Mutations in an antibody Fv against an ArsR/SmtB family transcription factor

A loop proline, set between a glycine and a pair of arginines, marked the site on the target, an ArsR/SmtB family transcription factor from Actinomycetes. Nearby helices supplied more arginines, a glutamine and several nonpolar side chains. All structures and binding effects described here were computed, and none was measured in a laboratory.

Target sequence: MSTAADRAELAPAAAAARVDVVLAALAEPVRRRLLEHLGGAERAAGELVAAAADEFGISQPATSQHLRVLREAGVVVVRTDGPRRLYRVEPQGLSVVEGWLARFLDPFAQPLDALETELVRGRRDRRRGAQRSTGGTEATGT

Starting Fv: VH: QVQLQESGPGLVKPSQTLSLTCSFSGFSLDDDEVSVGWIRQPSGKGLEWLAHIYWDDKKVYNPSLKSRLTISKDTSKNQVSLKITSVTAADTAVYFCARNNEYDSAFDSWGQGTLVTVSS VL: DIQMTQSTSSLSASVGDRVTITCRASQSIEKELNWYQQKPGKAVKLLIYWASVLQSGVPSRFSGSGSGTDYTLTISSLQQEDFATYFCQQYYSYPPTFGQGTKLEIK

Modelled complex:
């Protein structure tokens, strides 16, 4: 089972690219409503098309294109069951945005890039050498 | 504009292999949102689904005929082929190819069909 | 296999009539049902999928309804070009199966 395999390799540049793709997919209100119609269930493409036509007045080709954008972003998956196509939200596809948002919503989130390679170290003063309360996080390197 | 056209031999003798080709335009079978299937209609009778082929070369066959059917594709030529071995008079029918739209699970574009007669 | 039955093989009607064509499945198919139109010498045309969703380019006089095992296609005001054979088809399970068709003829 691969891990963070990717862990160094899904390094910041790759993670930022994934965040961009998912945020772009979620920017469209129709696509967010399609996710809400799916909820935690599997639904047939025809049901999603009917819902989008009723709620937004959009065509089947337009709805199919929205579903394609969500699938290519990894936010939904499609499963075949015989001749049927059943869509479901893929929670792991959303996790990169959840992780990115958590940095701003959790005061103990890792301060990845900010703060202080040199905590300022420095600078700011040797007499402050005895001070240790740094606002927020403490070990970078994380 | 999506178009499909079947071609076949017209007449085939019993016990031989029937070969059919579907040539299409307006879409590509390397797109994961479509597939191509074969349906036949004996004279005065209903429609019978035979087989499907997908962009990734997945193939599905009607179980009652599976041992005699082979479907294949040539994506660069926009063609799908069907072979039916050991034909009998029961295989006399009009043969259609059609595009299945994976969002609708429906055959949204059909060829006009080609008649194949199995006769001695 | 799921059997699809169209109990009426032929139906006579006049231009302007409201026409209803029925289709019954041998088990519940959860609205996974399509309707097609077939005319001699022409390609088969998809009219309705998922029991009630109109295919692009199909006139609004066509509508579909139903659930479970019983489905209908309705033409609200029959036009000259609507005289054809109509088939239902399930896609709930392999093999996809078709009804035997209902031929709509001019009265």
């Amino acid at each position: 089972m691969s891990t963070a395999a990717d862990r160094a390799e899904l390094a910041p540049a790759a993670a930022a690219a994934r965040v961009d793709v998912v945020l772009a997919a979620l920017a469209e209100p129709v696509r967010r409503r399609l996710l809400e119609h799916l909820g935690g269930a599997e639904r047939a493409a025809g049901e999603l098309v009917a819902a989008a036509a009723d709620e937004f007045g959009i065509s089947q080709p337009a709805t199919s294109q929205h579903l394609r954008v969500l699938r290519e972003a990894g936010v939904v998956v499609v499963r075949t069951d015989g001749p049927r196509r059943l869509y479901r939200v893929e929670p792991q596809g959303l996790s990169v945005v959840e992780g990115w948002l958590a940095r701003f919503l959790d005061p103990f989130a890792q301060p990845l890039d900010a703060l202080e390679t040199e905590l300022v170290r420095g600078r700011r003063d040797r007499r402050r050498g005895a001070q240790r309360s740094t606002g927020g996080t403490e070990a970078t390197g994380t | 504009q999506v178009q499909l056209q079947e071609s076949g031999p017209g007449l085939v003798k019993p016990s031989q292999t029937l070969s059919l080709t579907c040539s299409f335009s307006g879409f590509s079978l390397d797109d994961d949102e479509v597939s191509v299937g074969w349906i036949r209609q004996p004279s005065g009778k209903g429609l019978e689904w035979l087989a499907h082929i997908y962009w990734d070369d997945k193939k599905v066959y009607n179980p009652s005929l599976k041992s005699r059917l082979t479907i294949s594709k040539d994506t660069s030529k926009n063609q799908v082929s069907l072979k039916i071995t050991s034909v009998t008079a029961a295989d006399t029918a009009v043969y259609f190819c059609a595009r299945n739209n994976e969002y609708d699970s429906a055959f949204d574009s059909w060829g006009q069909g080609t008649l194949v007669t199995v006769s001695s | 296999d799921i059997q699809m039955t169209q109990s009426t093989s032929s139906l006579s009607a006049s231009v302007g009539d409201r026409v209803t064509i029925t289709c019954r499945a041998s088990q519940s198919i959860e609205k996974e049902l399509n309707w097609y139109q077939q005319k001699p010498g022409k390609a088969v045309k998809l009219l309705i999928y998922w029991a009630s969703v109109l295919q692009s380019g199909v006139p609004s006089r066509f509508s579909g309804s139903g659930s479970g095992t019983d489905y209908t296609l309705t033409i609200s005001s029959l036009q000259q070009e609507d005289f054809a054979t109509y088939f239902c088809q399930q896609y709930y399970s392999y093999p996809p199966t078709f009804g035997q068709g209902t031929k709509l003829e001019i009265k």

Residues were numbered sequentially along each chain, not by an antibody scheme. Binder residues carry the label heavy or light, and unlabelled residues belong to the target. Each trial placed one mutation in the running best, initially the starting Fv.

Trial 1 made heavy Y103M in CDR-H3, where the tyrosine lay against the target's Ser64, Leu67 and Tyr87. The model expected binding to hold, and the running best stayed as it was. Methionine kept those contacts, suggesting that they did not require a ring.

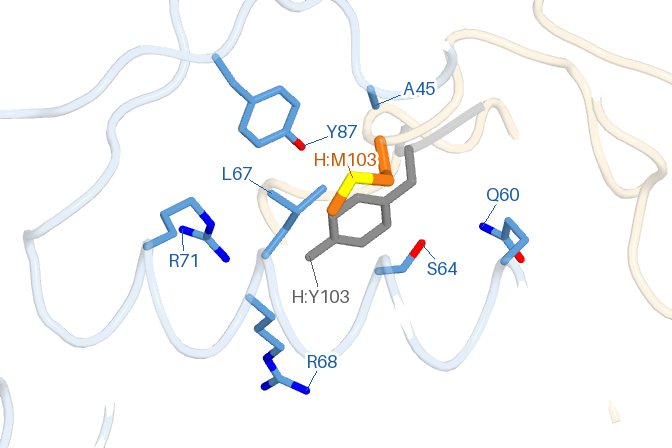
Heavy Y103M near Ser64, Leu67 and Tyr87, with the old side chain gray, the new one orange and target residues blue. Throughout, dashed lines are the polar contacts of just the one model drawn; some don't hold up in repeat predictions, and the text doesn't count them.

Trial 2 made light Y94S in CDR-L3, whose tyrosine covered Gly82 and Pro83. Predicted binding was reduced. The variant could not be placed reliably, but serine was probably too small to cover this loop.

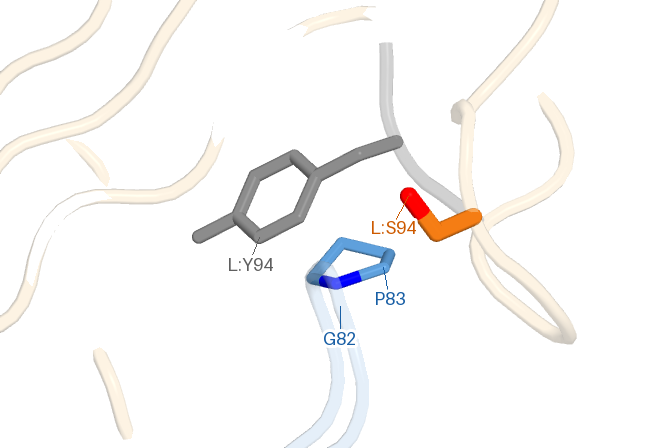
Light Y94S beside Gly82 and Pro83.

Trial 3, heavy Y103R, again replaced the tyrosine touching Ser64, Leu67 and Tyr87. Modelled binding deteriorated, and no dependable complex emerged. A positive charge may have been unwelcome in a partly nonpolar patch bordered by arginines.

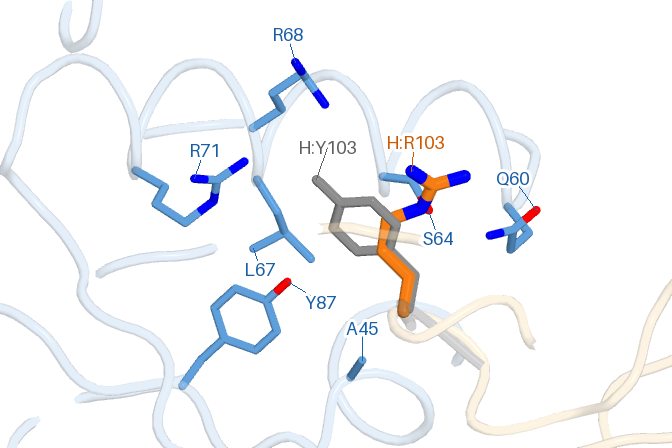
Heavy Y103R laid onto the earlier pose, with Ser64, Leu67, Arg68, Arg71 and Tyr87.

Trial 4 made light Y92R in CDR-L3, where the tyrosine rested on Arg84. The mutation left computed binding about as it was and was not kept. The new arginine still lay against Arg84 despite their like charges, while light Glu30 lost its salt bridge there. Side-chain contact seemed to matter more than charge.

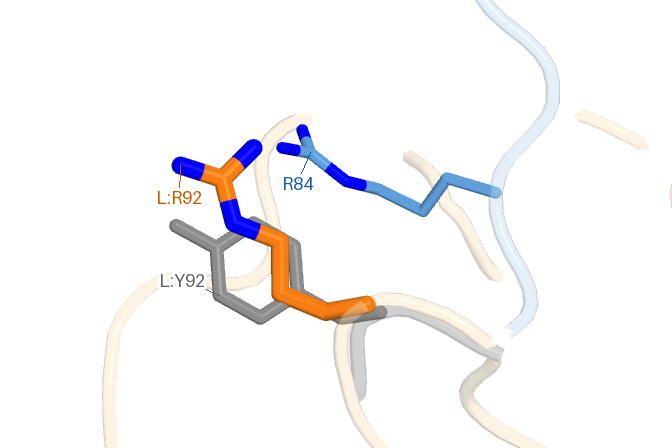
Light Y92R beside Arg84.

Trial 5, light Y91Q, replaced a CDR-L3 tyrosine that touched Pro83. The variant was expected to bind far more tightly and became the running best. Glutamine still touched Pro83, and heavy Glu102 lost its salt bridge to Arg85, so the contacts did not explain the gain.

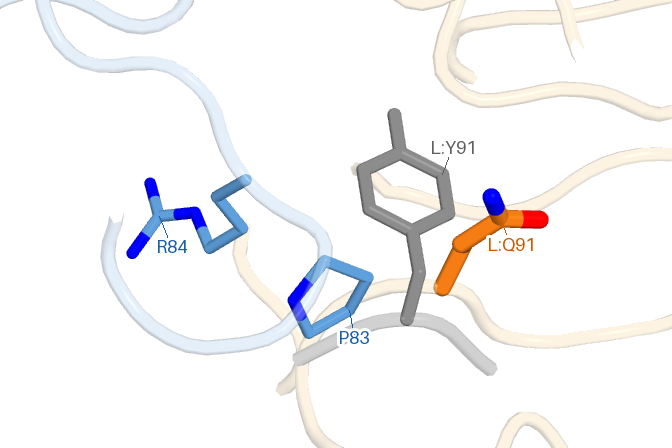
Light Y91Q beside Pro83 and Arg84.

Trial 6 made light Y94R at the tyrosine over Gly82 and Pro83. The model expected binding to fall sharply and gave no trustworthy arrangement. Aromatic rings often stack against proline, and a flexible, charged side chain was probably a poor substitute.

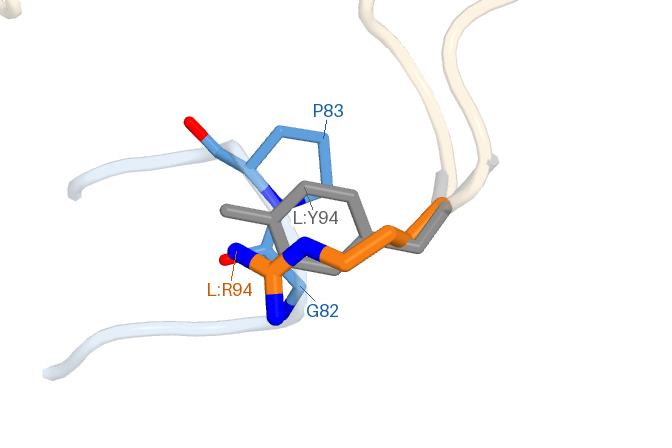
Light Y94R laid onto the earlier pose, with Gly82 and Pro83.

Trial 7, light Y92D, replaced the tyrosine resting on Arg84. Predicted binding was reduced. Aspartate only grazed Asp81, Pro83 and Arg84, although heavy Glu33 and heavy Tyr103 gained polar contacts with Arg71. Unlike tyrosine or arginine, it was presumably too short to lie along Arg84, despite its complementary charge.

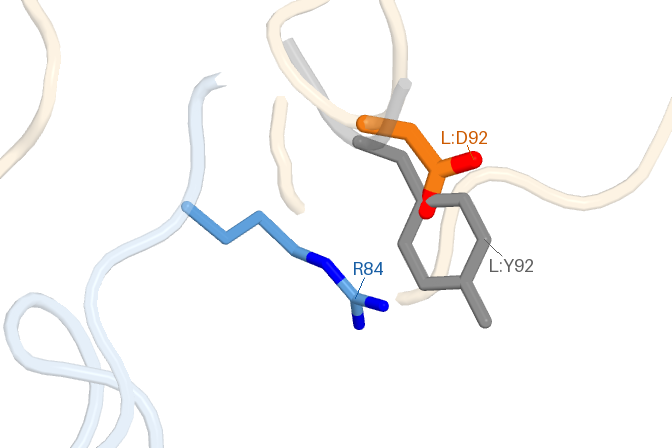
Light Y92D beside Arg84.

Trial 8 made light Y94E, again at the ring covering Gly82 and Pro83. Modelled binding deteriorated greatly. Glutamate kept both contacts. In the heavy chain, Glu33 and Glu102 gained salt bridges to target Arg71, while Asp104 no longer lay against target Gln60. Together with the serine and arginine results, this suggested that the loop favored an aromatic face over mere contact.

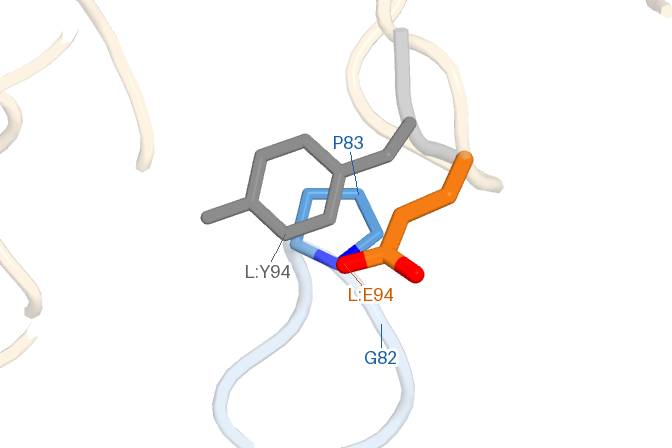
Light Y94E beside Gly82 and Pro83.

Trial 9 made heavy D104S in CDR-H3, where the aspartate pressed against Gln60. The mutation greatly strengthened computed binding and joined light Y91Q in the running best. Serine made no lasting target contact, but heavy Tyr103 now reached Gln60. Removing the carboxylate may have made room, or avoided the cost of burying a charge.

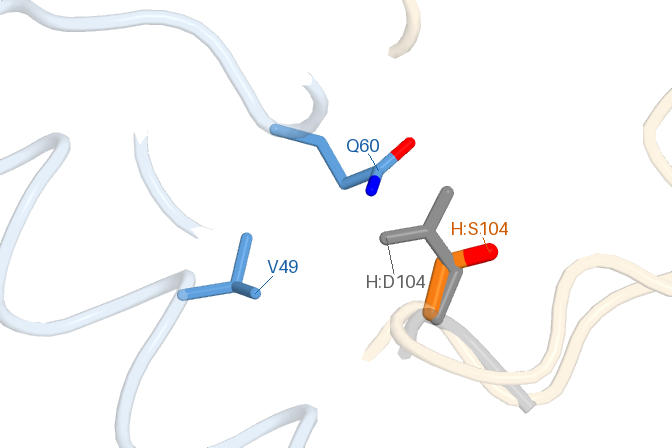
Heavy D104S near Val49 and Gln60.

Trial 10 repeated heavy Y103R, with the tyrosine now touching Gln60, Ser64 and Leu67 and sharing a backbone hydrogen bond with Gly46. The variant was expected to bind far more weakly than the running best. Its placement was again uncertain, consistent with a patch that disfavored positive charge.

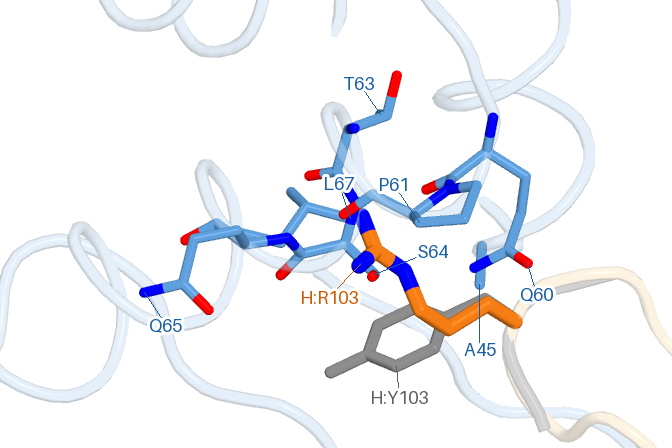
Heavy Y103R laid onto the earlier pose, with Gln60, Ser64 and Leu67.

Trial 11, light Y49N, replaced a framework tyrosine lying against Val49. The model expected binding to fall. Asparagine held no persistent contact, and heavy Tyr103 lost its Gly46 hydrogen bond and its Gln60 contact. The framework ring may therefore have helped position CDR-H3.

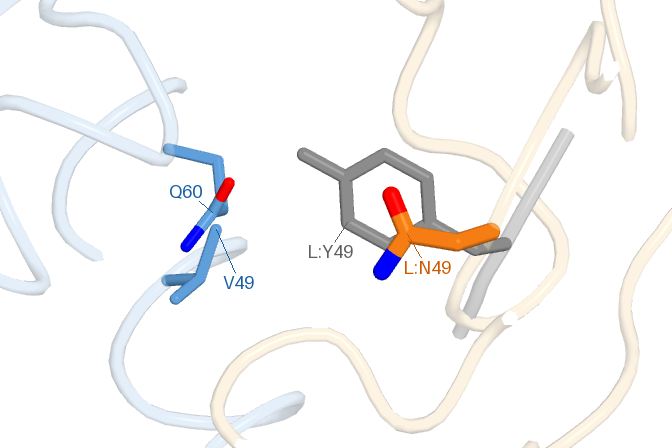
Light Y49N near Val49 and Gln60.

Trial 12 made light S93L in CDR-L3, where the serine only brushed Pro83. Predicted binding was reduced. Leucine touched the proline just as lightly, so the contacts offered no explanation.

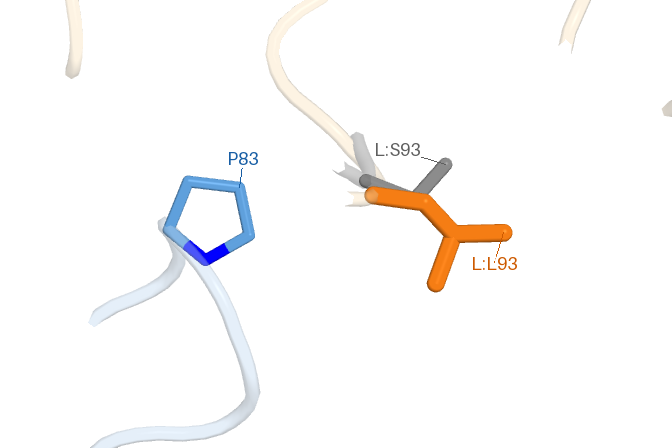
Light S93L beside Pro83.

Trial 13, light E32Y, replaced a CDR-L1 glutamate lying along Arg84. Modelled binding deteriorated. Tyrosine kept that contact and reached Ala44, and other contacts formed nearby, but light Glu30 lost its salt bridge to Arg84. The added packing apparently did not compensate for poorer charge pairing.

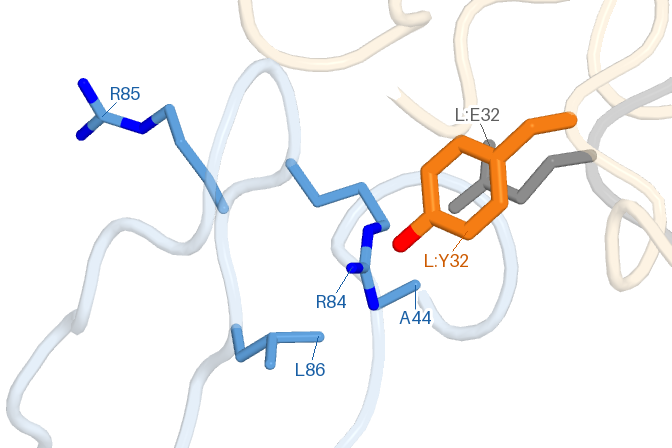
Light E32Y near Ala44, Arg84 and Arg85.

Trial 14 made heavy N101T in CDR-H3, where the asparagine hydrogen-bonded to Gln60. The mutation greatly weakened computed binding. Threonine found no stable partner on the target, and the backbone hydrogen bonds from heavy Tyr103 to Gly46 and heavy Asp32 to Arg85 disappeared, although salt bridges formed to Arg71 and Arg85. The asparagine had probably helped hold the loop in place.

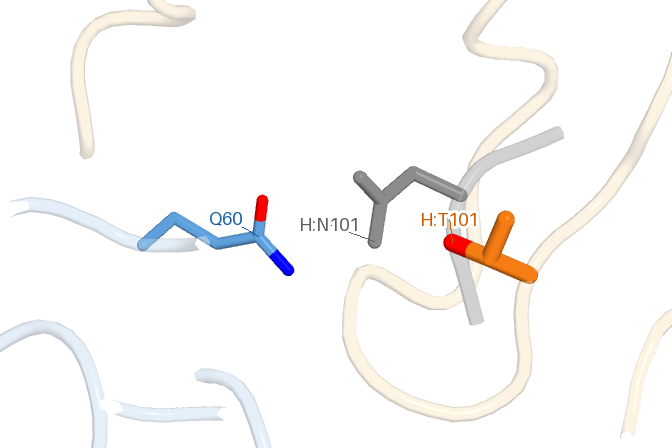
Heavy N101T beside Gln60.

Trial 15 repeated heavy Y103M, with the tyrosine against Gln60, Ser64 and Leu67 and its backbone bonded to Gly46. The variant was expected to bind more tightly and became the running best. Methionine kept the backbone bond and nestled among Ala45, Gln60, Ser64, Arg85 and Tyr87, while light Gln91 left Pro83. The same mutation had been neutral in trial 1, so its benefit seemed to depend on one or both of the mutations kept since.

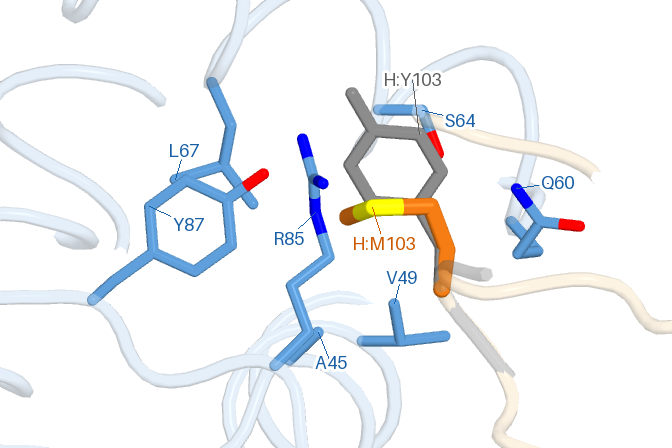
Heavy Y103M among Ala45, Gln60, Ser64, Arg85 and Tyr87.

The best design overall combined light Y91Q, heavy D104S and heavy Y103M. It was predicted to bind far better than the start, and its interface was modelled with confidence.

Final Fv: VH: QVQLQESGPGLVKPSQTLSLTCSFSGFSLDDDEVSVGWIRQPSGKGLEWLAHIYWDDKKVYNPSLKSRLTISKDTSKNQVSLKITSVTAADTAVYFCARNNEMSSAFDSWGQGTLVTVSS VL: DIQMTQSTSSLSASVGDRVTITCRASQSIEKELNWYQQKPGKAVKLLIYWASVLQSGVPSRFSGSGSGTDYTLTISSLQQEDFATYFCQQQYSYPPTFGQGTKLEIK

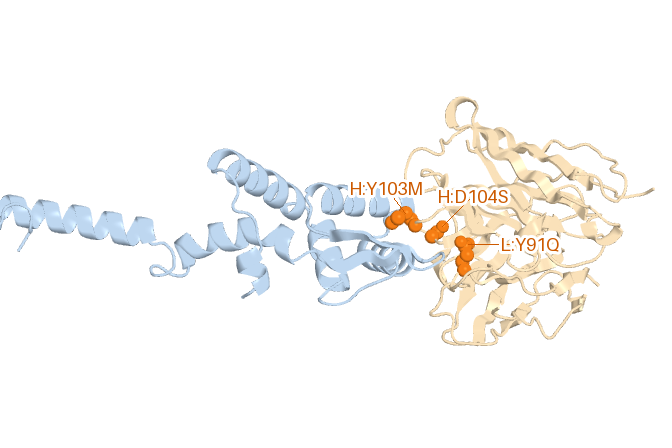
The final complex, with the target pale blue, the binder pale orange and side chains that differ from the start as orange spheres.

The predictions favored acidic side chains facing the target's arginines: heavy Asp31 and Glu33 at Arg68, heavy Asp32 at Arg71 and Arg85, and light Glu30 and Glu32 at Arg84. Near Gln60 they favored uncharged heavy-chain residues, namely a hydrogen-bonding asparagine at 101, a flexible, nonpolar methionine at 103 and a small serine at 104.

In the light chain they favored tyrosine at 94 over Gly82 and Pro83, tyrosine at 49 against Val49, a large side chain at 92 along Arg84, and glutamine over tyrosine at 91. Light Trp50 and Val53 covered the helix around Ala50 but were not varied. The predictions disfavored arginine at heavy 103, threonine at heavy 101, aspartate at light 92, leucine at light 93, tyrosine in place of the acid at light 32, and loss of the ring at light 49 or 94.